The target is dTTP/UTP pyrophosphatase from Sulfobacillus.

Target sequence: MAKCIVLASGSPRRRELLGKMGLSFRVAPANIDESVRPNESPCELVRRLAVSKAVATGGHYSECLIIGSDTVVSYQGRIFGKPVSPDHAREMLSCLSGQRHQVFTAVALWDPGSGQGRVRVDCAEIEFVSFSKEEVEEYLCTDEPWDKAGAYAIQGYARRWAKHINGDVETIIGLPTRLVALLLSHWDKERQR

Starting minibinder sequence: MTDKEKRFAEGVSFLLYAEANGASPDDSFNSGELTEEELKAILEQAFKDDPDIEEEFKEFLKQ

Co-folded model of the target and the binder:
């Protein structure tokens, strides 16, 4: 309860969501290799990266509880990361137009002081309306696509493309706070034993 | 092992645990069940598998 909390993410979206929970926390982004491994599923990837981020940041905050997180977009088994070029962003958005896809977010809690950790993965499904190449070009003129999995931010202009969401919208944003609360509650209970 | 070396090894152990358990949606990890010998073996293997981890270890010990 009195333990310092550190968010191992530089994402303004994750910082905002965690702040809405009323928690006091510090932000200390992790710098890790986020490359996908051969044959790694989206669930395996986000789980590994969320834990890796928490562990990396925990090395500098040994008396704190560390929250790590990672988010990926998955379409027909393909993992969509951040765009590496405008053409890459066009390709990803073209695939998602008029289609259903999945967003996976993992949340890891790590206590370097006790050597205890937990990790959970949540999945949401989102269906996009069809949108034109002109709409994609207009979107790519904004600053929204370039640092986000799948080249879109559901809180911004791309919100208009969302036809149906099945699951937790906060998983699509990047930090399901219900999951964070669940993990924190189990954490406090286990520590008191 | 020093307490600091142990903390690093426990972090590596959590990462390896997460990788080994794949797509499980609800995992808990507690390194308190690992002996010092097991933690040393985990570190030694991790250094062999990824020399960058050994450099991270050295940097961590300097903090």
């Amino acid at each position: 309860m009195a333990k310092c909390i550190v968010l191992a993410s530089g994402s303004p979206r994750r910082r905002e969501l965690l702040g809405k929970m009323g928690l006091s926390f510090r932000v200390a982004p992790a710098n890790i290799d986020e490359s996908v491994r051969p044959n790694e599923s989206p669930c395996e990837l986000v789980r590994r990266l969320a834990v890796s981020k928490a562990v990396a940041t925990g090395g500098h905050y040994s008396e704190c509880l560390i929250i790590g997180s990672d988010t990926v977009v998955s379409y027909q088994g393909r993992i969509f990361g951040k765009p590496v070029s405008p053409d890459h962003a066009r390709e990803m958005l073209s695939c998602l137009s008029g289609q259903r896809h999945q967003v996976f977010t993992a949340v890891a809690l790590w206590d370097p002081g006790s050597g205890q950790g937990r990790v959970r993965v949540d999945c949401a499904e989102i269906e996009f309306v069809s949108f034109s190449k002109e709409e994609v070009e207009e979107y790519l003129c904004t600053d929204e696509p370039w640092d986000k999995a799948g080249a879109y931010a559901i809180q911004g202009y791309a919100r208009r493309w969302a036809k149906h969401i099945n699951g937790d919208v906060e998983t699509i944003i990047g930090l399901p706070t219900r999951l964070v609360a669940l993990l924190l509650s189990h954490w406090d209970k286990e520590r008191q034993r | 092992m020093t307490d600091k070396e142990k903390r690093f090894a426990e972090g590596v152990s959590f990462l390896l645990y997460a990788e080994a358990n794949g797509a499980s949606p609800d995992d808990s990890f507690n390194s308190g069940e690992l002996t010092e010998e097991e933690l040393k073996a985990i570190l030694e293997q991790a250094f062999k598998d990824d020399p960058d981890i050994e450099e991270e270890f050295k940097e961590f010990l300097k903090q």

All structures and binding outcomes here are computed predictions, not measurements.

## Round 1: Asp27

Q: Does binding get worse or better when the binder's Asp27 changes to Ser?

A: Most likely neither, by prediction. Serine loses the salt bridge to target Arg47 but keeps the backbone hydrogen bond to target Val119. A new backbone bond between binder Pro25 and target Val121 may compensate. The starting design remains the template, the design on which replacements are made.

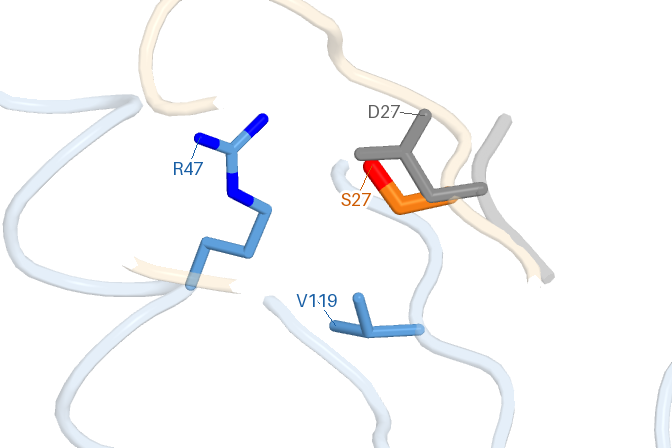
Asp27 to Ser, with the old side chain gray, the new one orange, and target Arg47 and Val119 blue. Dashes in these pictures mark polar contacts in a single prediction; the description keeps to bonds found in a majority of the models.

## Round 2: Phe60

Q: Does the binder bind better with Phe60 to Gln?

A: No, predicted binding is about the same. Phenylalanine, in the binder's third helix, rests against target Gly59, which glutamine only grazes. That contact appears to contribute little. The template keeps Phe60.

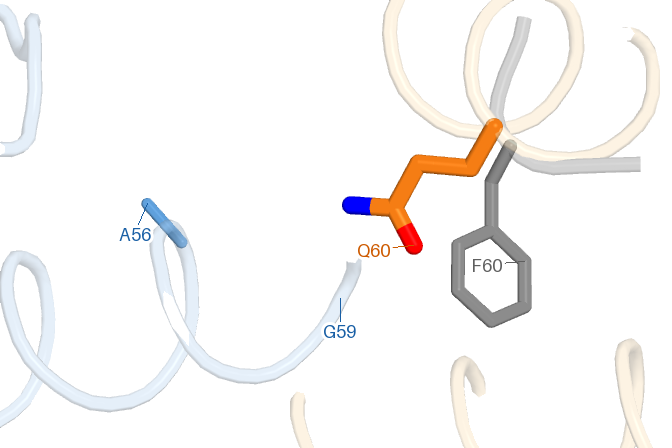
Phe60 to Gln beside target Ala56 and Gly59.

## Round 3: Ala18

Q: For binding, is Ala18 to Pro an upgrade or a downgrade?

A: A large predicted downgrade. Alanine, in the binder's first helix, touches target Val51 and hydrogen-bonds through its backbone to target Arg47. The variant cannot be placed reliably on the target. Proline lacks the amide hydrogen a helix needs, so it probably distorts this segment. The template is unchanged.

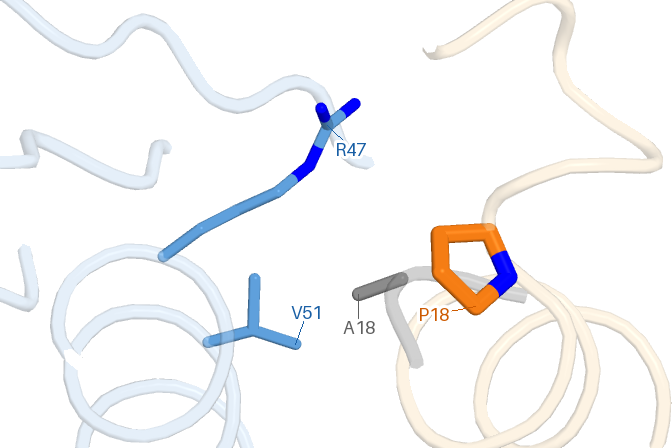
Ala18 to Pro beside target Arg47 and Val51.

## Round 4: Pro25

Q: Does binding get worse or better with Pro25 to Phe?

A: Worse, the prediction says. This loop proline only brushes target Val119, Arg120 and Val121. With phenylalanine, no dependable bound arrangement emerges, so contacts cannot explain the loss, though a bulky hydrophobic ring may suit this loop poorly. The replacement is dropped.

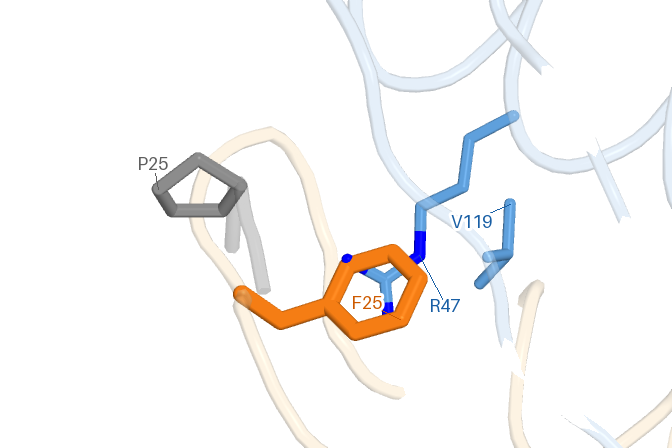
Pro25 to Phe, with the variant laid onto the earlier design's pose near target Arg47 and Val119.

## Round 5: Leu15

Q: Does the binder bind better with Leu15 to Tyr?

A: No, it is expected to bind worse. Leucine in the first helix nestles against target Val51 and Ser52. The variant's position on the target is uncertain; perhaps the longer, rigid tyrosine does not fit there. Leu15 stays.

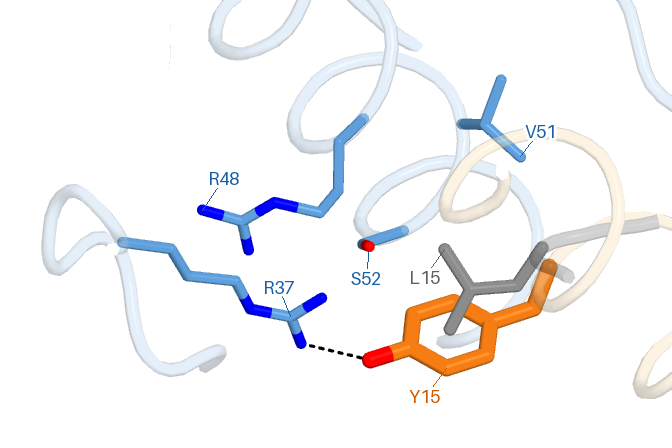
Leu15 to Tyr among target Arg37, Arg48, Val51 and Ser52.

## Round 6: Pro25

Q: Is Pro25 to Asp an upgrade or a downgrade?

A: A predicted upgrade. Proline's glancing contacts disappear and aspartate makes no lasting ones, while binder Phe29 gains packing against target Gly117. Direct contacts do not explain the gain. Aspartate may favor a useful loop shape, or its charge may complement this arginine-rich site. The variant becomes the template.

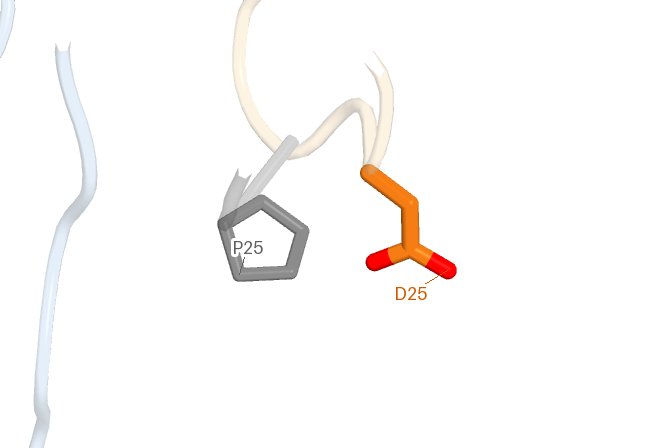
Pro25 to Asp, with the old binder laid onto the new pose and no target residue close enough to draw.

## Round 7: Glu19

Q: Does binding get worse or better with Glu19 to Asp?

A: Worse, as modelled. Both acids form a salt bridge to target Arg37, but only glutamate also lies against target Arg48. Losing a methylene probably costs that packing, and aspartate is also less suited to a helix. The template keeps Glu19.

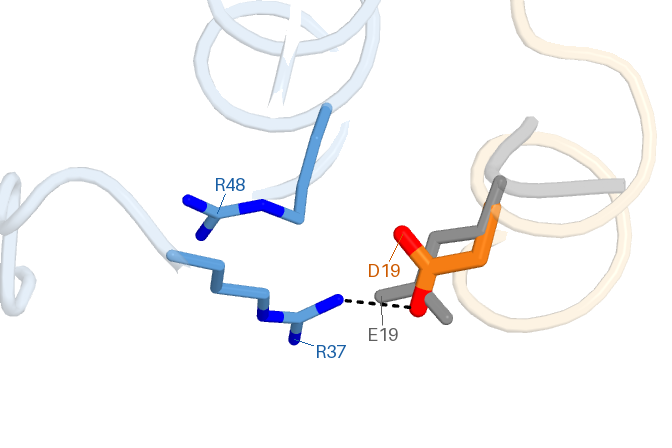
Glu19 to Asp beside target Arg37 and Arg48.

## Round 8: Phe29

Q: Does the binder bind better with Phe29 to Leu?

A: No, predicted binding is worse. Leucine preserves the binder strand's backbone bond to target Gly117 but loses the ring's packing against target Trp110 and Gly117. Packing against target Gly115 also passes from binder Ser31 to binder Glu10. Leaving the hydrophobic tryptophan less covered is a plausible cause. Phe29 stays.

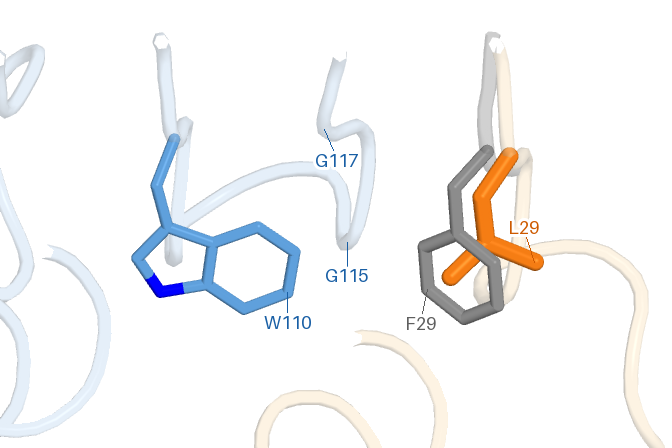
Phe29 to Leu near target Trp110, Gly115 and Gly117.

## Round 9: Asp26

Q: Is Asp26 to Glu an upgrade or a downgrade?

A: Neither; the prediction is a sideways move. In this template, aspartate hardly reaches target Arg47. Glutamate keeps the charge and makes a backbone hydrogen bond to that arginine, apparently to little net effect. The template keeps Asp26.

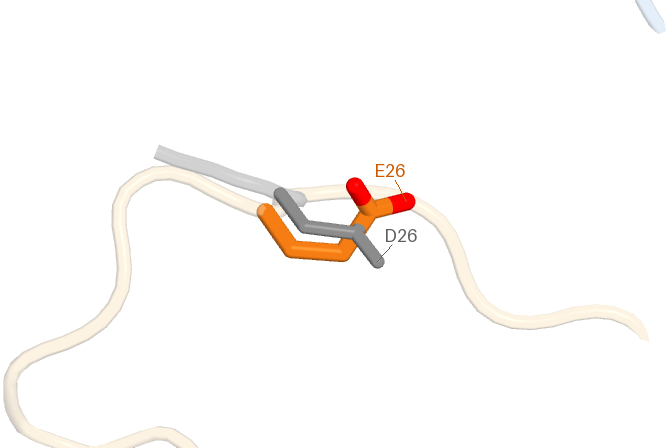
Asp26 to Glu, with no target residue near enough to draw.

## Round 10: Glu10

Q: Does binding get worse or better with Glu10 to Tyr?

A: Far better, by prediction. Glutamate in the first helix merely skims target Trp110, Pro112 and Gly115, whereas tyrosine settles against target Trp110, Ser114 and Gly115. A broad ring probably suits the tryptophan and its neighboring loop better than a carboxylate does. This seems to outweigh the packing lost by binder Phe29 (against target Trp110 and Gly117) and binder Ser31 (against target Gly115). Tyr10 joins Asp25 in the template.

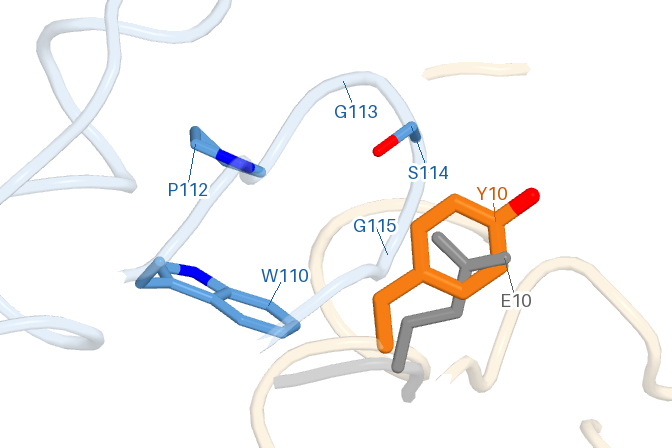
Glu10 to Tyr beside target Trp110 and the loop from Pro112 to Gly115.

## Round 11: Tyr10

Q: Does the binder bind better with Tyr10 to Arg?

A: No, computed binding is about the same. Arginine keeps the packing against target Trp110 but not against Ser114 and Gly115. Meanwhile, binder Phe29 returns to that tryptophan, and binder Ser28 gains a hydrogen bond to target Arg118. Arginine's long chain and flat, charged tip can lie against aromatic rings, suggesting that covering Trp110 matters more than being aromatic. Tyr10 stays.

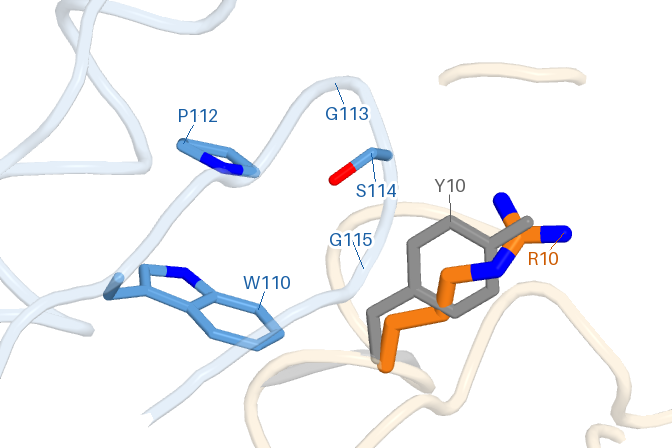
Tyr10 to Arg beside target Trp110 and the loop from Pro112 to Gly115.

## Round 12: Ser31

Q: Is Ser31 to Gln an upgrade or a downgrade?

A: A large downgrade, as modelled. This loop serine hydrogen-bonds to the backbone of target Gly115 through both its backbone and its hydroxyl. Glutamine keeps the backbone bond but trades the other for packing, while binder Phe29 regains contact with target Trp110. A small polar side chain probably fits this close approach better than a long one. The template keeps Ser31.

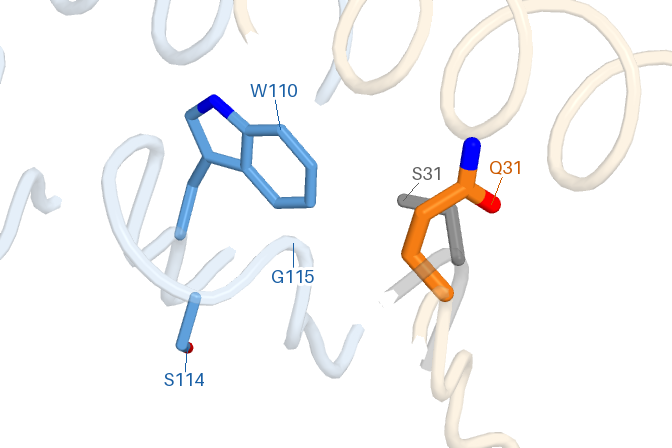
Ser31 to Gln near target Trp110, Ser114 and Gly115.

## Round 13: Ala18

Q: Does binding get worse or better with Ala18 to Val?

A: Better, the prediction says. In this template, alanine rests only against target Val51. Valine adds packing and a backbone hydrogen bond with target Arg47, its extra methyl groups probably filling spare room.

Nearby, binder Ser24 and Asp25 gain backbone bonds to target Arg47 and Val121 respectively, and binder Asp26 forms a salt bridge to target Arg118. Binder Phe14 loses target Val55, and binder Asp27 loses its packing and salt bridge with target Arg120, so the benefit may partly reflect a wider resettling. Val18 enters the template.

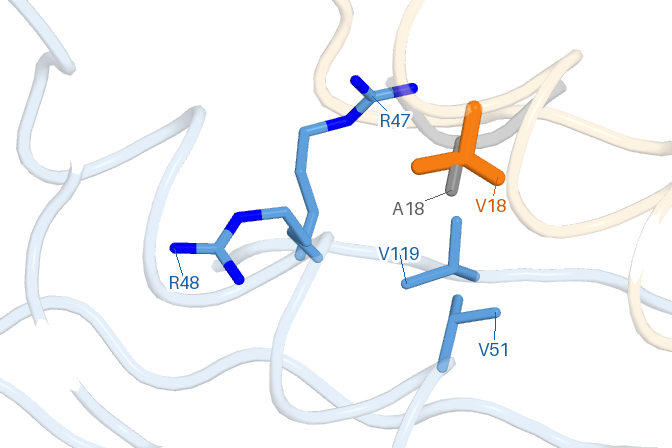
Ala18 to Val among target Arg47, Arg48, Val51 and Val119.

## Round 14: Phe29

Q: Does the binder bind better with Phe29 to Ile?

A: No, it is expected to bind about the same. Isoleucine keeps the backbone bond to target Gly117 and adds packing there, while binder Glu19 loses its packing against target Arg48. Unlike in round 8, binder Tyr10 now covers target Trp110, which may make the Phe29 ring dispensable. Isoleucine also suits strands better than leucine, and these explanations cannot be separated. Phe29 stays.

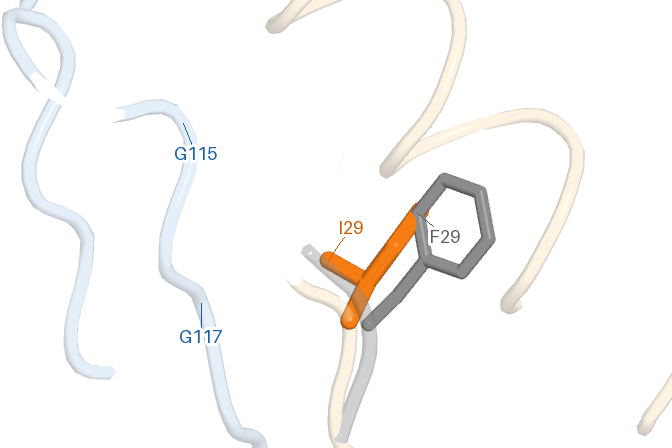
Phe29 to Ile beside target Gly115 and Gly117.

## Round 15: Asp27

Q: Is Asp27 to Thr an upgrade or a downgrade?

A: A predicted upgrade. The salt bridge to target Arg47 becomes a hydrogen bond, and the backbone bond to target Val119 persists. Threonine's beta-branched shape may steady the binder's strand while its hydroxyl engages the arginine. That would fit unbranched serine bringing no gain, though serine was tried on an earlier template. Thr27 is carried forward.

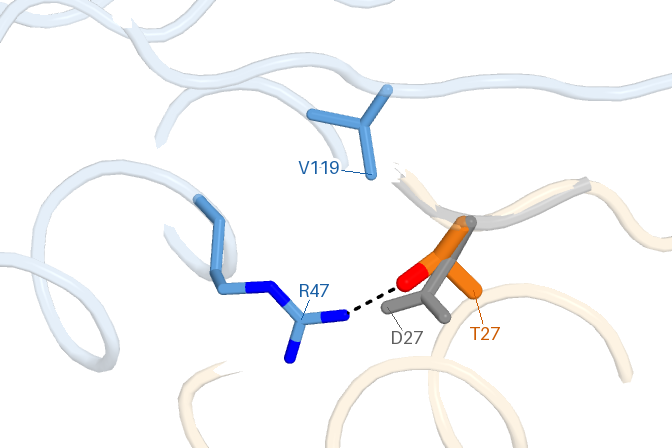
Asp27 to Thr beside target Arg47 and Val119.

## What the target wants

The best design overall combines Glu10 to Tyr, Ala18 to Val, Pro25 to Asp and Asp27 to Thr. It is predicted to bind far better than the starting design, with a confidently modelled interface.

Final sequence: MTDKEKRFAYGVSFLLYVEANGASDDTSFNSGELTEEELKAILEQAFKDDPDIEEEFKEFLKQ

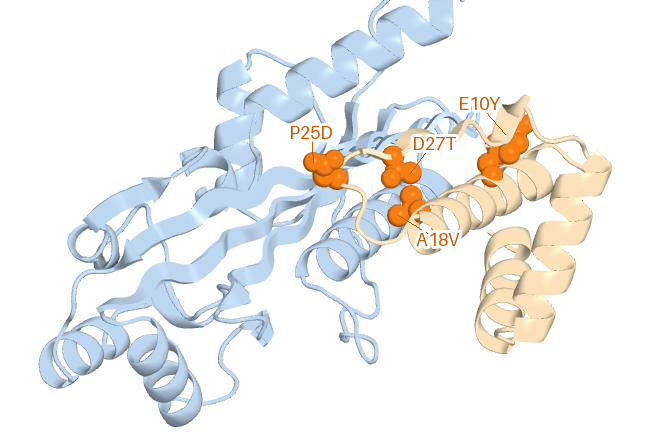
The final complex, with the target pale blue, the binder pale orange, and side chains that differ from the start as orange spheres.

The predictions favor a binder helix that covers target Trp110 and Val51. This calls for a large side chain with a flat face at position 10 (tyrosine or arginine), leucine at 15 and a compact, branched valine at 18. Binder Phe14 touches both target residues, though it was never varied. Glutamate at 19 has the length to reach both target Arg37 and Arg48.

They also favor a binder strand and flanking loops whose backbone pairs with target Gly115, Gly117, Val119 and Val121. The preferred side chains are aspartate at 25, threonine at 27 and serine at 31, although the serine's hydroxyl bond is not seen in the final model. Position 29 favors phenylalanine over leucine, and accepts isoleucine in a template carrying Tyr10. Positions 26 and 60 tolerate the replacements tried.

The predictions argue against proline at 18, the aromatic rings tried at 15 and 25, a shorter acid at 19, glutamine at 31, and leaving target Trp110 less covered.